Interviewer: The target is an HTH hxlR-type domain-containing protein from Trichococcus.

Target sequence: MLDPLMVFATIFDADIKFAIVSLFLYYPSMSCNDIVRMTGEKKENVITSLWRLQMDTIVVNQIEDDRNCYYSLTSSGTASLKVFSEIADFSERCLK

Starting binder: SELEKLKKAIRKKFKEDNKKLRKALKKKIVLAVEILEARKKNKGGEETEEEKELKAELRKALTEFKALMKDMPELQKIYDKLEEELQ

The predicted pose of the binder on its target:
């Protein structure tokens, strides 16, 4: 189970990493070029960020042939997205 | 083309909203923790002015978060439809 503060300190510590991981709310599998197109970030920055997310075991690279490289979330990456729903519920309880 | 210009504008808007979403989400987490800590110190006493101020800030962050979480998926649906039309 991921602590929300730790998620933000380690996984979502940059806008580009947050943007990339958040795209998986809509697309379960994406190439690097898809991510560049959809985030609007520079390709070099997307590549670096995907490498870091891969090293942190948040995304996994799945090669379908010599030239096709697709990314998807690991179970840890999927858990990081739970921050969106769990924090909404928790915050509302804090406000009662 | 006009469709490509619209698609580019939507992507720019999504990038801006994503930054706001990250900030709103982080603020929600931090404020919720601060409220719990303040409640612990108060041990069931009457709500303090500190707690009221923290809750007011949390309501603002929650309102922004909810608006973004409602609007951004709709923006993404429009983007996807434009991609299909251009393919």
């Amino acid at each position: 189970m991921l602590d929300p503060l730790m998620v933000f300190a380690t996984i979502f510590d940059a806008d580009i990493k947050f943007a990339i991981v958040s795209l998986f709310l809509y697309y379960p599998s994406m190439s690097c070029n898809d991510i560049v197109r959809m985030t609007g970030e520079k390709k070099e920055n997307v590549i670096t960020s995907l490498w870091r997310l891969q090293m942190d075991t948040i995304v996994v690279n799945q090669i379908e042939d010599d030239r096709n490289c697709y990314y998807s979330l690991t179970s840890s990456g999927t858990a990081s997205l739970k921050v969106f729903s769990e924090i909404a519920d928790f915050s509302e309880r804090c406000l009662k | 083309s006009e469709l490509e210009k619209l698609k580019k504008a939507i992507r720019k808007k999504f990038k801006e909203d994503n930054k706001k979403l990250r900030k709103a989400l982080k603020k929600k987490i931090v404020l919720a923790v601060e409220i719990l800590e303040a409640r612990k110190k108060n041990k069931g006493g009457e709500e303090t002015e500190e707690e009221k101020e923290l809750k007011a800030e949390l309501r603002k962050a929650l309102t922004e978060f909810k608006a973004l979480m409602k609007d951004m998926p709709e923006l993404q649906k429009i983007y996807d439809k434009l991609e299909e039309e251009l393919q």

Designer: Every structure and binding outcome here is computed, and none has been checked by experiment.

Interviewer: The first design changes the binder with K15→T, R22→K and M69→F. What happens?

Designer: It is predicted to bind far worse. In the starting binder, K15 forms a salt bridge with target E41, and M69 rests on target F84. R22 pairs with target D15 and hydrogen-bonds to the backbone of target F12 and D13. The variant has no reliable placement, so no single swap can be blamed. The start remains our template.

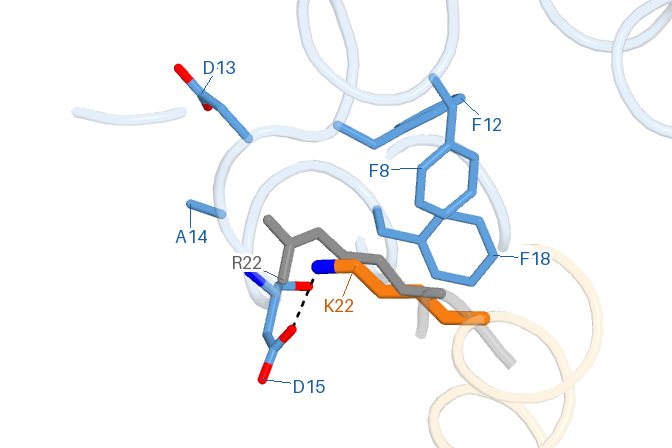
R22→K is shown beside target F12, D13, D15 and F18, with the old side chain gray, the new one orange and target residues blue. Throughout, dashed lines are the polar contacts of just the one model drawn; some don't hold up in repeat predictions, and the text doesn't count them.

Interviewer: What about R11→P, K28→Q and A32→I?

Designer: Computed binding goes up, and this becomes the template. Q28 keeps lysine's contact with target I87 and adds a hydrogen bond to target S91. I32 reaches beyond target F90 to S91 and C94, plausibly filling space that alanine leaves empty. P11 only grazes target M38, which arginine lay against, so it may just be a passenger.

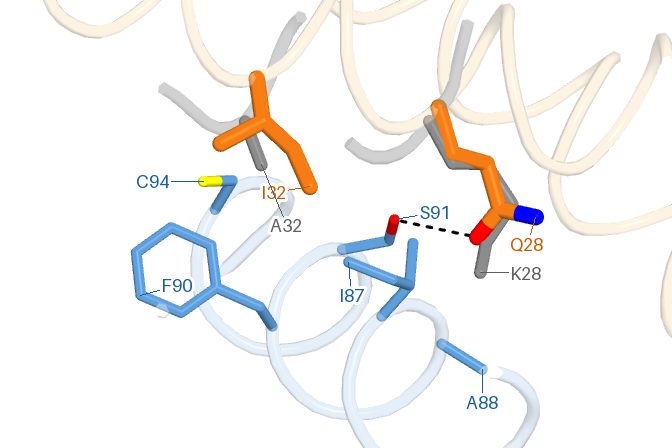
A32→I and K28→Q are shown with target I87, F90, S91 and C94.

Interviewer: And R22→K with Q28→I and L62→F?

Designer: That design ranks far lower, with no dependable bound arrangement. Isoleucine cannot make Q28's hydrogen bond, and phenylalanine may crowd L62's spot against target A88, S91 and E92. R22→K has now appeared in both large drops, though always in company.

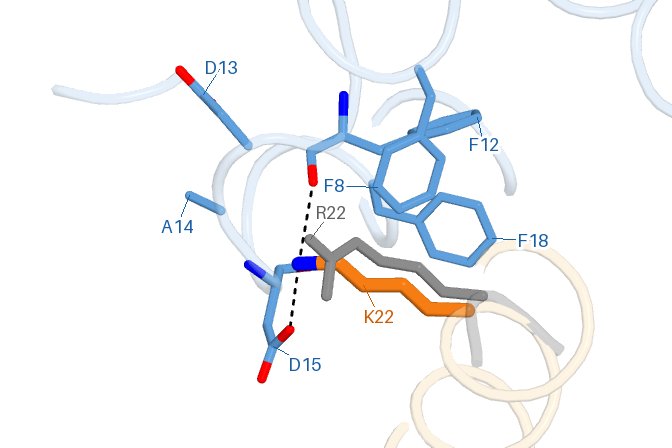
R22→K is shown among target F8, F12, D13, D15 and F18.

Interviewer: How do P11→G, L21→R and L25→K fare?

Designer: They are predicted to impair binding severely, and the binder's position becomes uncertain. In the template, L21 touches target F18 and F84, while L25 touches target F8 and I87. Burying positive charges among those greasy side chains is a likely cause, though glycine may also loosen the first helix.

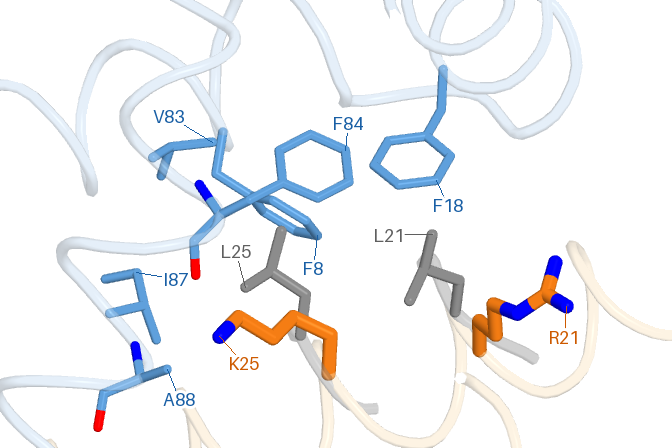
L25→K and L21→R are laid onto the earlier design's pose, near target F8, F18, F84 and I87.

Interviewer: What comes of L62→M and D80→N?

Designer: Computed binding goes down. M62 trades leucine's contact with target A88 for one with L95, and the binder's F65 also loses target A88. N80 keeps the hydrogen bond to target Y27. Poorer packing around A88 could explain it, but removing the aspartate's charge may matter too.

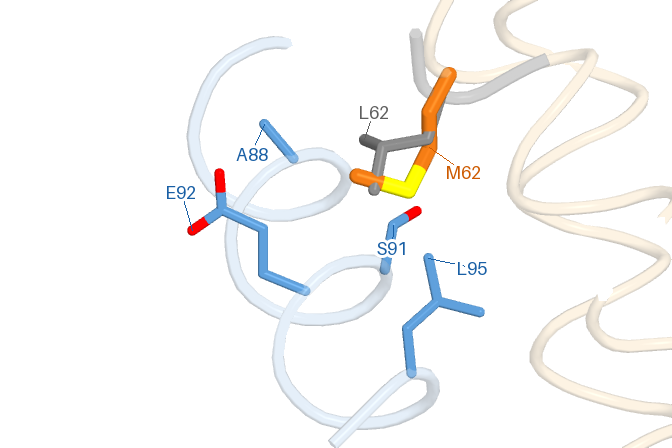
L62→M is shown with target A88, S91, E92 and L95.

Interviewer: Next are P11→I and K15→R.

Designer: This design is predicted to bind better and takes over as the template. I11 settles against target M38 and removes a proline, which generally strains a helix. R15 gives up lysine's salt bridge to target E41, but hydrogen-bonds to the backbone of target R37 and M38 and lies along T39 and G40. Arginine's several hydrogen-bond donors suit exposed backbone carbonyls. Either swap could be responsible.

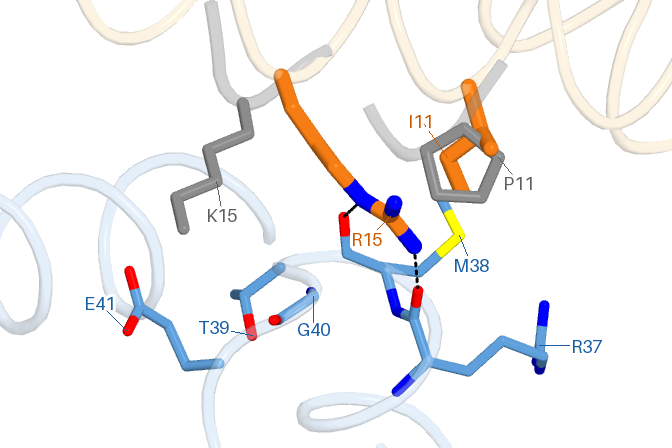
K15→R and P11→I are shown with target R37, M38, T39, G40 and E41.

Interviewer: What do R22→Y and F65→Y do?

Designer: The pair ranks higher, giving us a new template. Y22 loses the salt bridge to target D15 but keeps a hydrogen bond to the backbone of target F12, and nestles against target F8, A14, D15 and F18. A ring with a polar tip seems suited to this partly aromatic site. Y65 touches target F84 and A88 just as phenylalanine did, so its share is unclear.

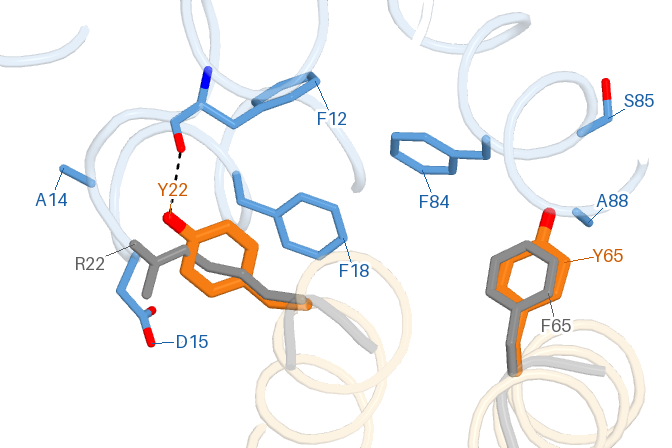
R22→Y and F65→Y are shown with target F12, D15, F18, F84 and A88.

Interviewer: Then R15→L, I32→Y and L36→Y?

Designer: Binding is predicted to be much weaker. L15 cannot make arginine's backbone hydrogen bonds and touches target L23 instead. Y32 loses target S91, and Y36 has no lasting contact where leucine met target F90. Both ends of the binder's first helix lose contacts, so the cost may be shared.

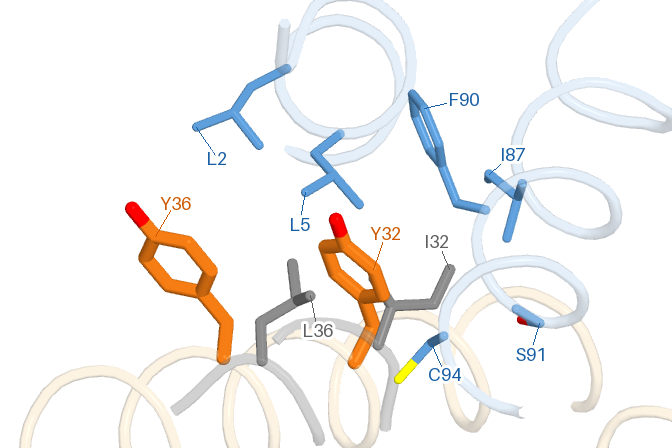
I32→Y and L36→Y are shown near target L5, F90, S91 and C94.

Interviewer: How about L21→F and Y22→L?

Designer: Computed binding falls sharply. F21 still meets target F18, but L22 keeps only target D15 and F18, losing F8, A14 and the backbone hydrogen bond. Leucine probably lacks the reach and the donor that both arginine and tyrosine offer. The larger F21 may also interfere, since the binder's N18 loses target F18.

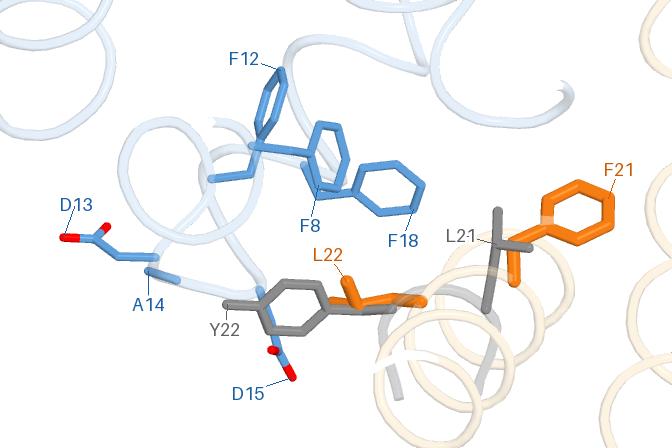
Y22→L and L21→F are shown with target F8, F12, A14, D15 and F18.

Interviewer: Where do K66→R and E83→L land?

Designer: They rank below the template. R66 preserves lysine's salt bridge to target E92. L83 touches target Y27 but gives up the salt bridge to target R37, and the binder's Y79 loses its hydrogen bond to that same arginine. I suspect those polar losses, though R66 is not cleared.

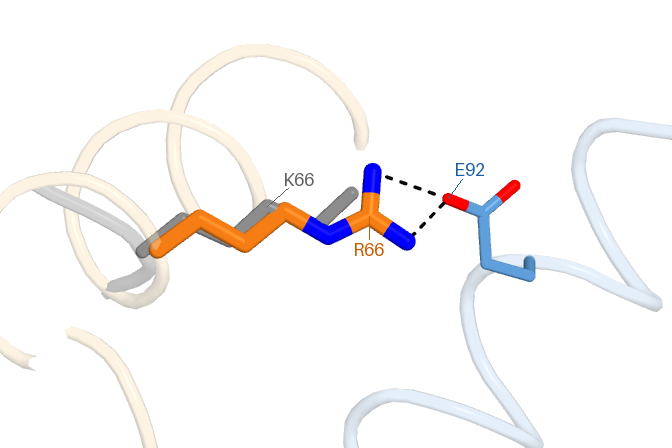
K66→R is shown beside target E92.

Interviewer: And L25→I with R39→A?

Designer: Predicted binding is about unchanged, so the template stays. I25 holds on to target F8, F18 and F84 but loses I87. A39 drops the hydrogen bond to the backbone of target C94, which the binder's K55 picks up. That substitution may soften the loss.

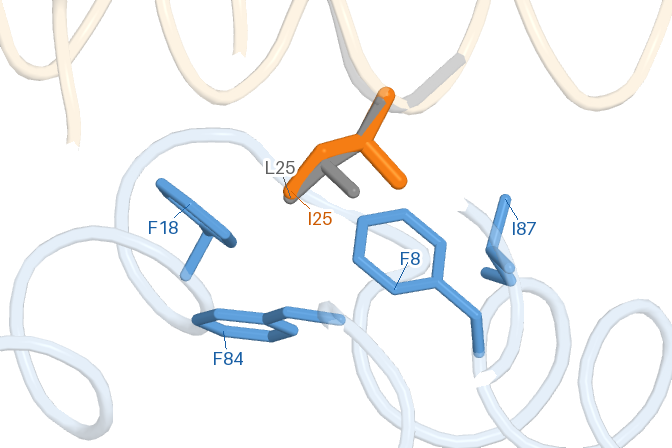
L25→I is shown among target F8, F18, F84 and I87.

Interviewer: What follows from R15→M and K19→R?

Designer: The design is predicted to bind more weakly. M15 retains only target T39, without the backbone hydrogen bonds. R19 forms a salt bridge with target E41, where lysine merely brushed D15. The new bridge apparently does not make up for losing R15.

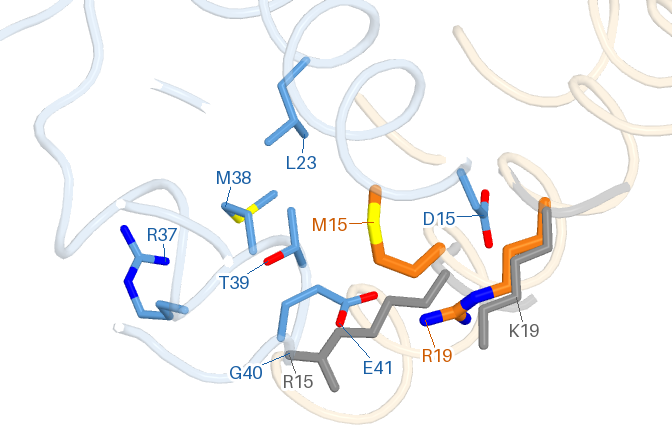
R15→M and K19→R are shown with target D15, R37, M38, T39 and E41.

Interviewer: Suppose K19→R comes with L58→F.

Designer: That ranks much lower. This time R19 finds no stable partner. F58 meets target S91 and L95 as leucine did, but the binder's Q28 loses its hydrogen bond to S91, I32 loses target C94, and R15 loses its bond to target M38. The bulky ring may be nudging the binder out of place.

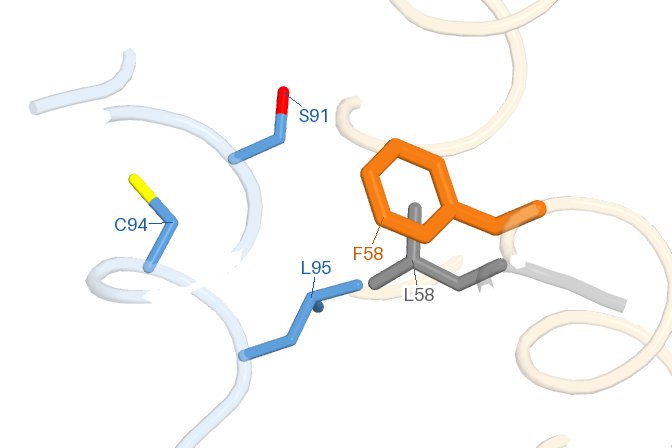
L58→F is shown with target S91, C94 and L95.

Interviewer: What about L58→I and R59→S?

Designer: Computed binding holds roughly level, and we keep the template. I58 still lies against target S91 and L95, and S59 reaches L95 as arginine did. A side chain of leucine's size seems to fit at 58, and the charge at 59 looks dispensable.

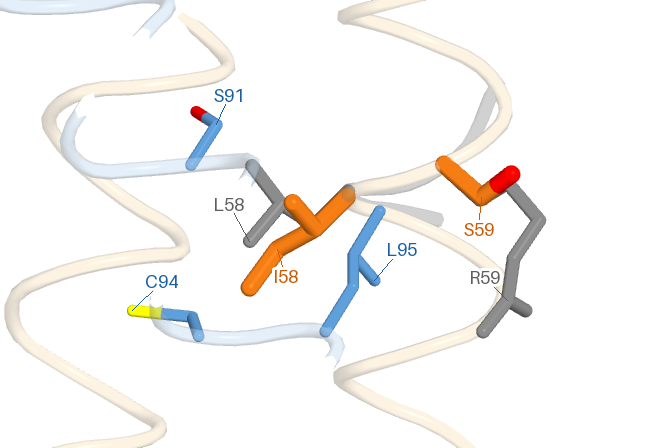
L58→I and R59→S are shown with target S91, C94 and L95.

Interviewer: Now F14→T and K66→R?

Designer: They are predicted to impair binding. F14 covers target L23 and Y26, whereas the small T14 makes no steady contact. R66 again keeps the bridge to target E92. Lost hydrophobic packing is the natural reading, but both designs carrying R66 rank lower, so it may contribute.

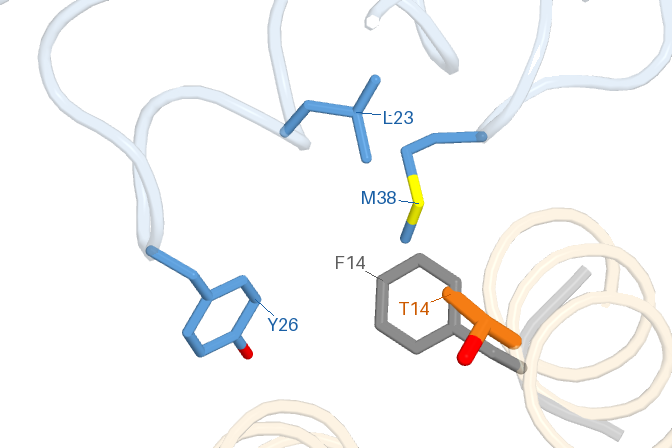
F14→T is shown near target L23, Y26 and M38.

Interviewer: How does the binder take L21→V, L62→K and E83→S?

Designer: It is predicted to bind worse. V21 still touches target F18. K62 gains a salt bridge to target E92 but leaves A88, as does the binder's Y65. S83 loses the bridge to target R37. This echoes earlier losses at positions 62 and 83, without separating them.

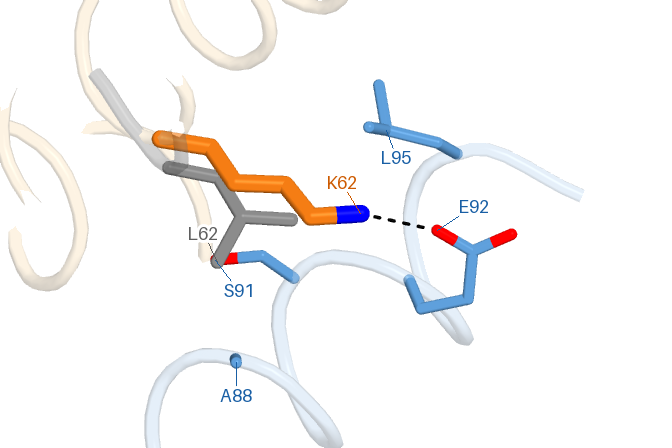
L62→K is shown with target A88, S91, E92 and L95.

Interviewer: And L58→I, Y65→L and Y79→M?

Designer: Computed binding drops steeply. I58 keeps its contacts and appeared tolerated earlier, which points toward the tyrosines. L65 loses target F84 and only skims I87 and A88. M79 shifts to target Y27, giving up the hydrogen bond to R37 and the contact with M38. Either loss could be the larger.

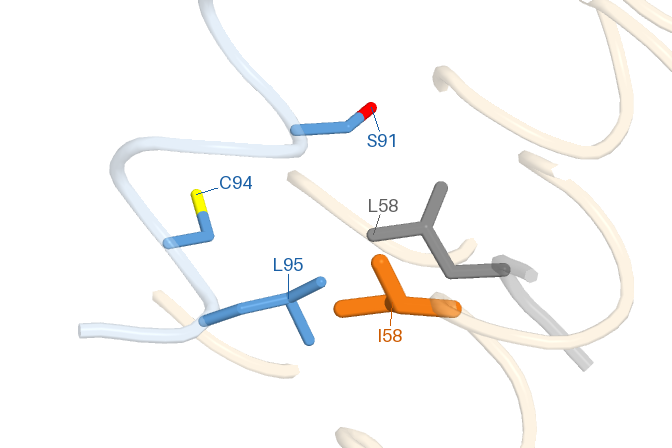
L58→I is shown beside target S91, C94 and L95.

Interviewer: Which design comes out best overall?

Designer: The template formed by adding R22→Y and F65→Y, which also carries I11, R15, Q28 and I32. It is predicted to bind far better than the start, with a confidently modelled interface.

Final binder: SELEKLKKAIIKKFREDNKKLYKALKKQIVLIVEILEARKKNKGGEETEEEKELKAELRKALTEYKALMKDMPELQKIYDKLEEELQ

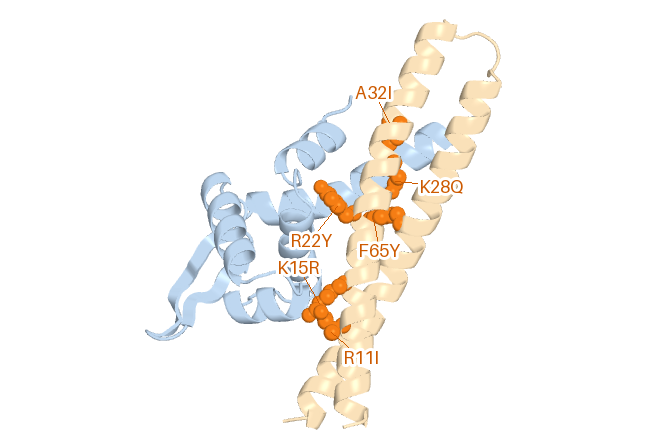
The whole final complex is shown with the target pale blue, the binder pale orange and side chains that differ from the start as orange spheres.

Interviewer: So what does this target want from a binder?

Designer: The predictions favor a hydrophobic middle with polar anchors around it, though the swaps came in groups and individual roles are inferred. On the binder's first helix, that means leucine at 21, leucine or isoleucine at 25, and tyrosine at 22, facing the patch around target F8 and F18. I29, I32 and L36 extend the packing toward target L5 and F90, with Q28 bonding to target S91. At the other end, I11 and F14 cover target M38, L23 and Y26, and arginine at 15 grips the backbone of target R37 and M38.

On the second helix, they favor leucine or isoleucine at 58 and leucine at 62 along target A88 to L95, plus an aromatic ring at 65 against target F84. K66 pairs with target E92, while Y79 and E83 hold target R37.

They disfavor charges at binder positions 21 and 25, bulky rings at 32, 36 and 58, smaller replacements for the rings at 14, 22, 65 and 79, and side chains that cannot hydrogen-bond at 15.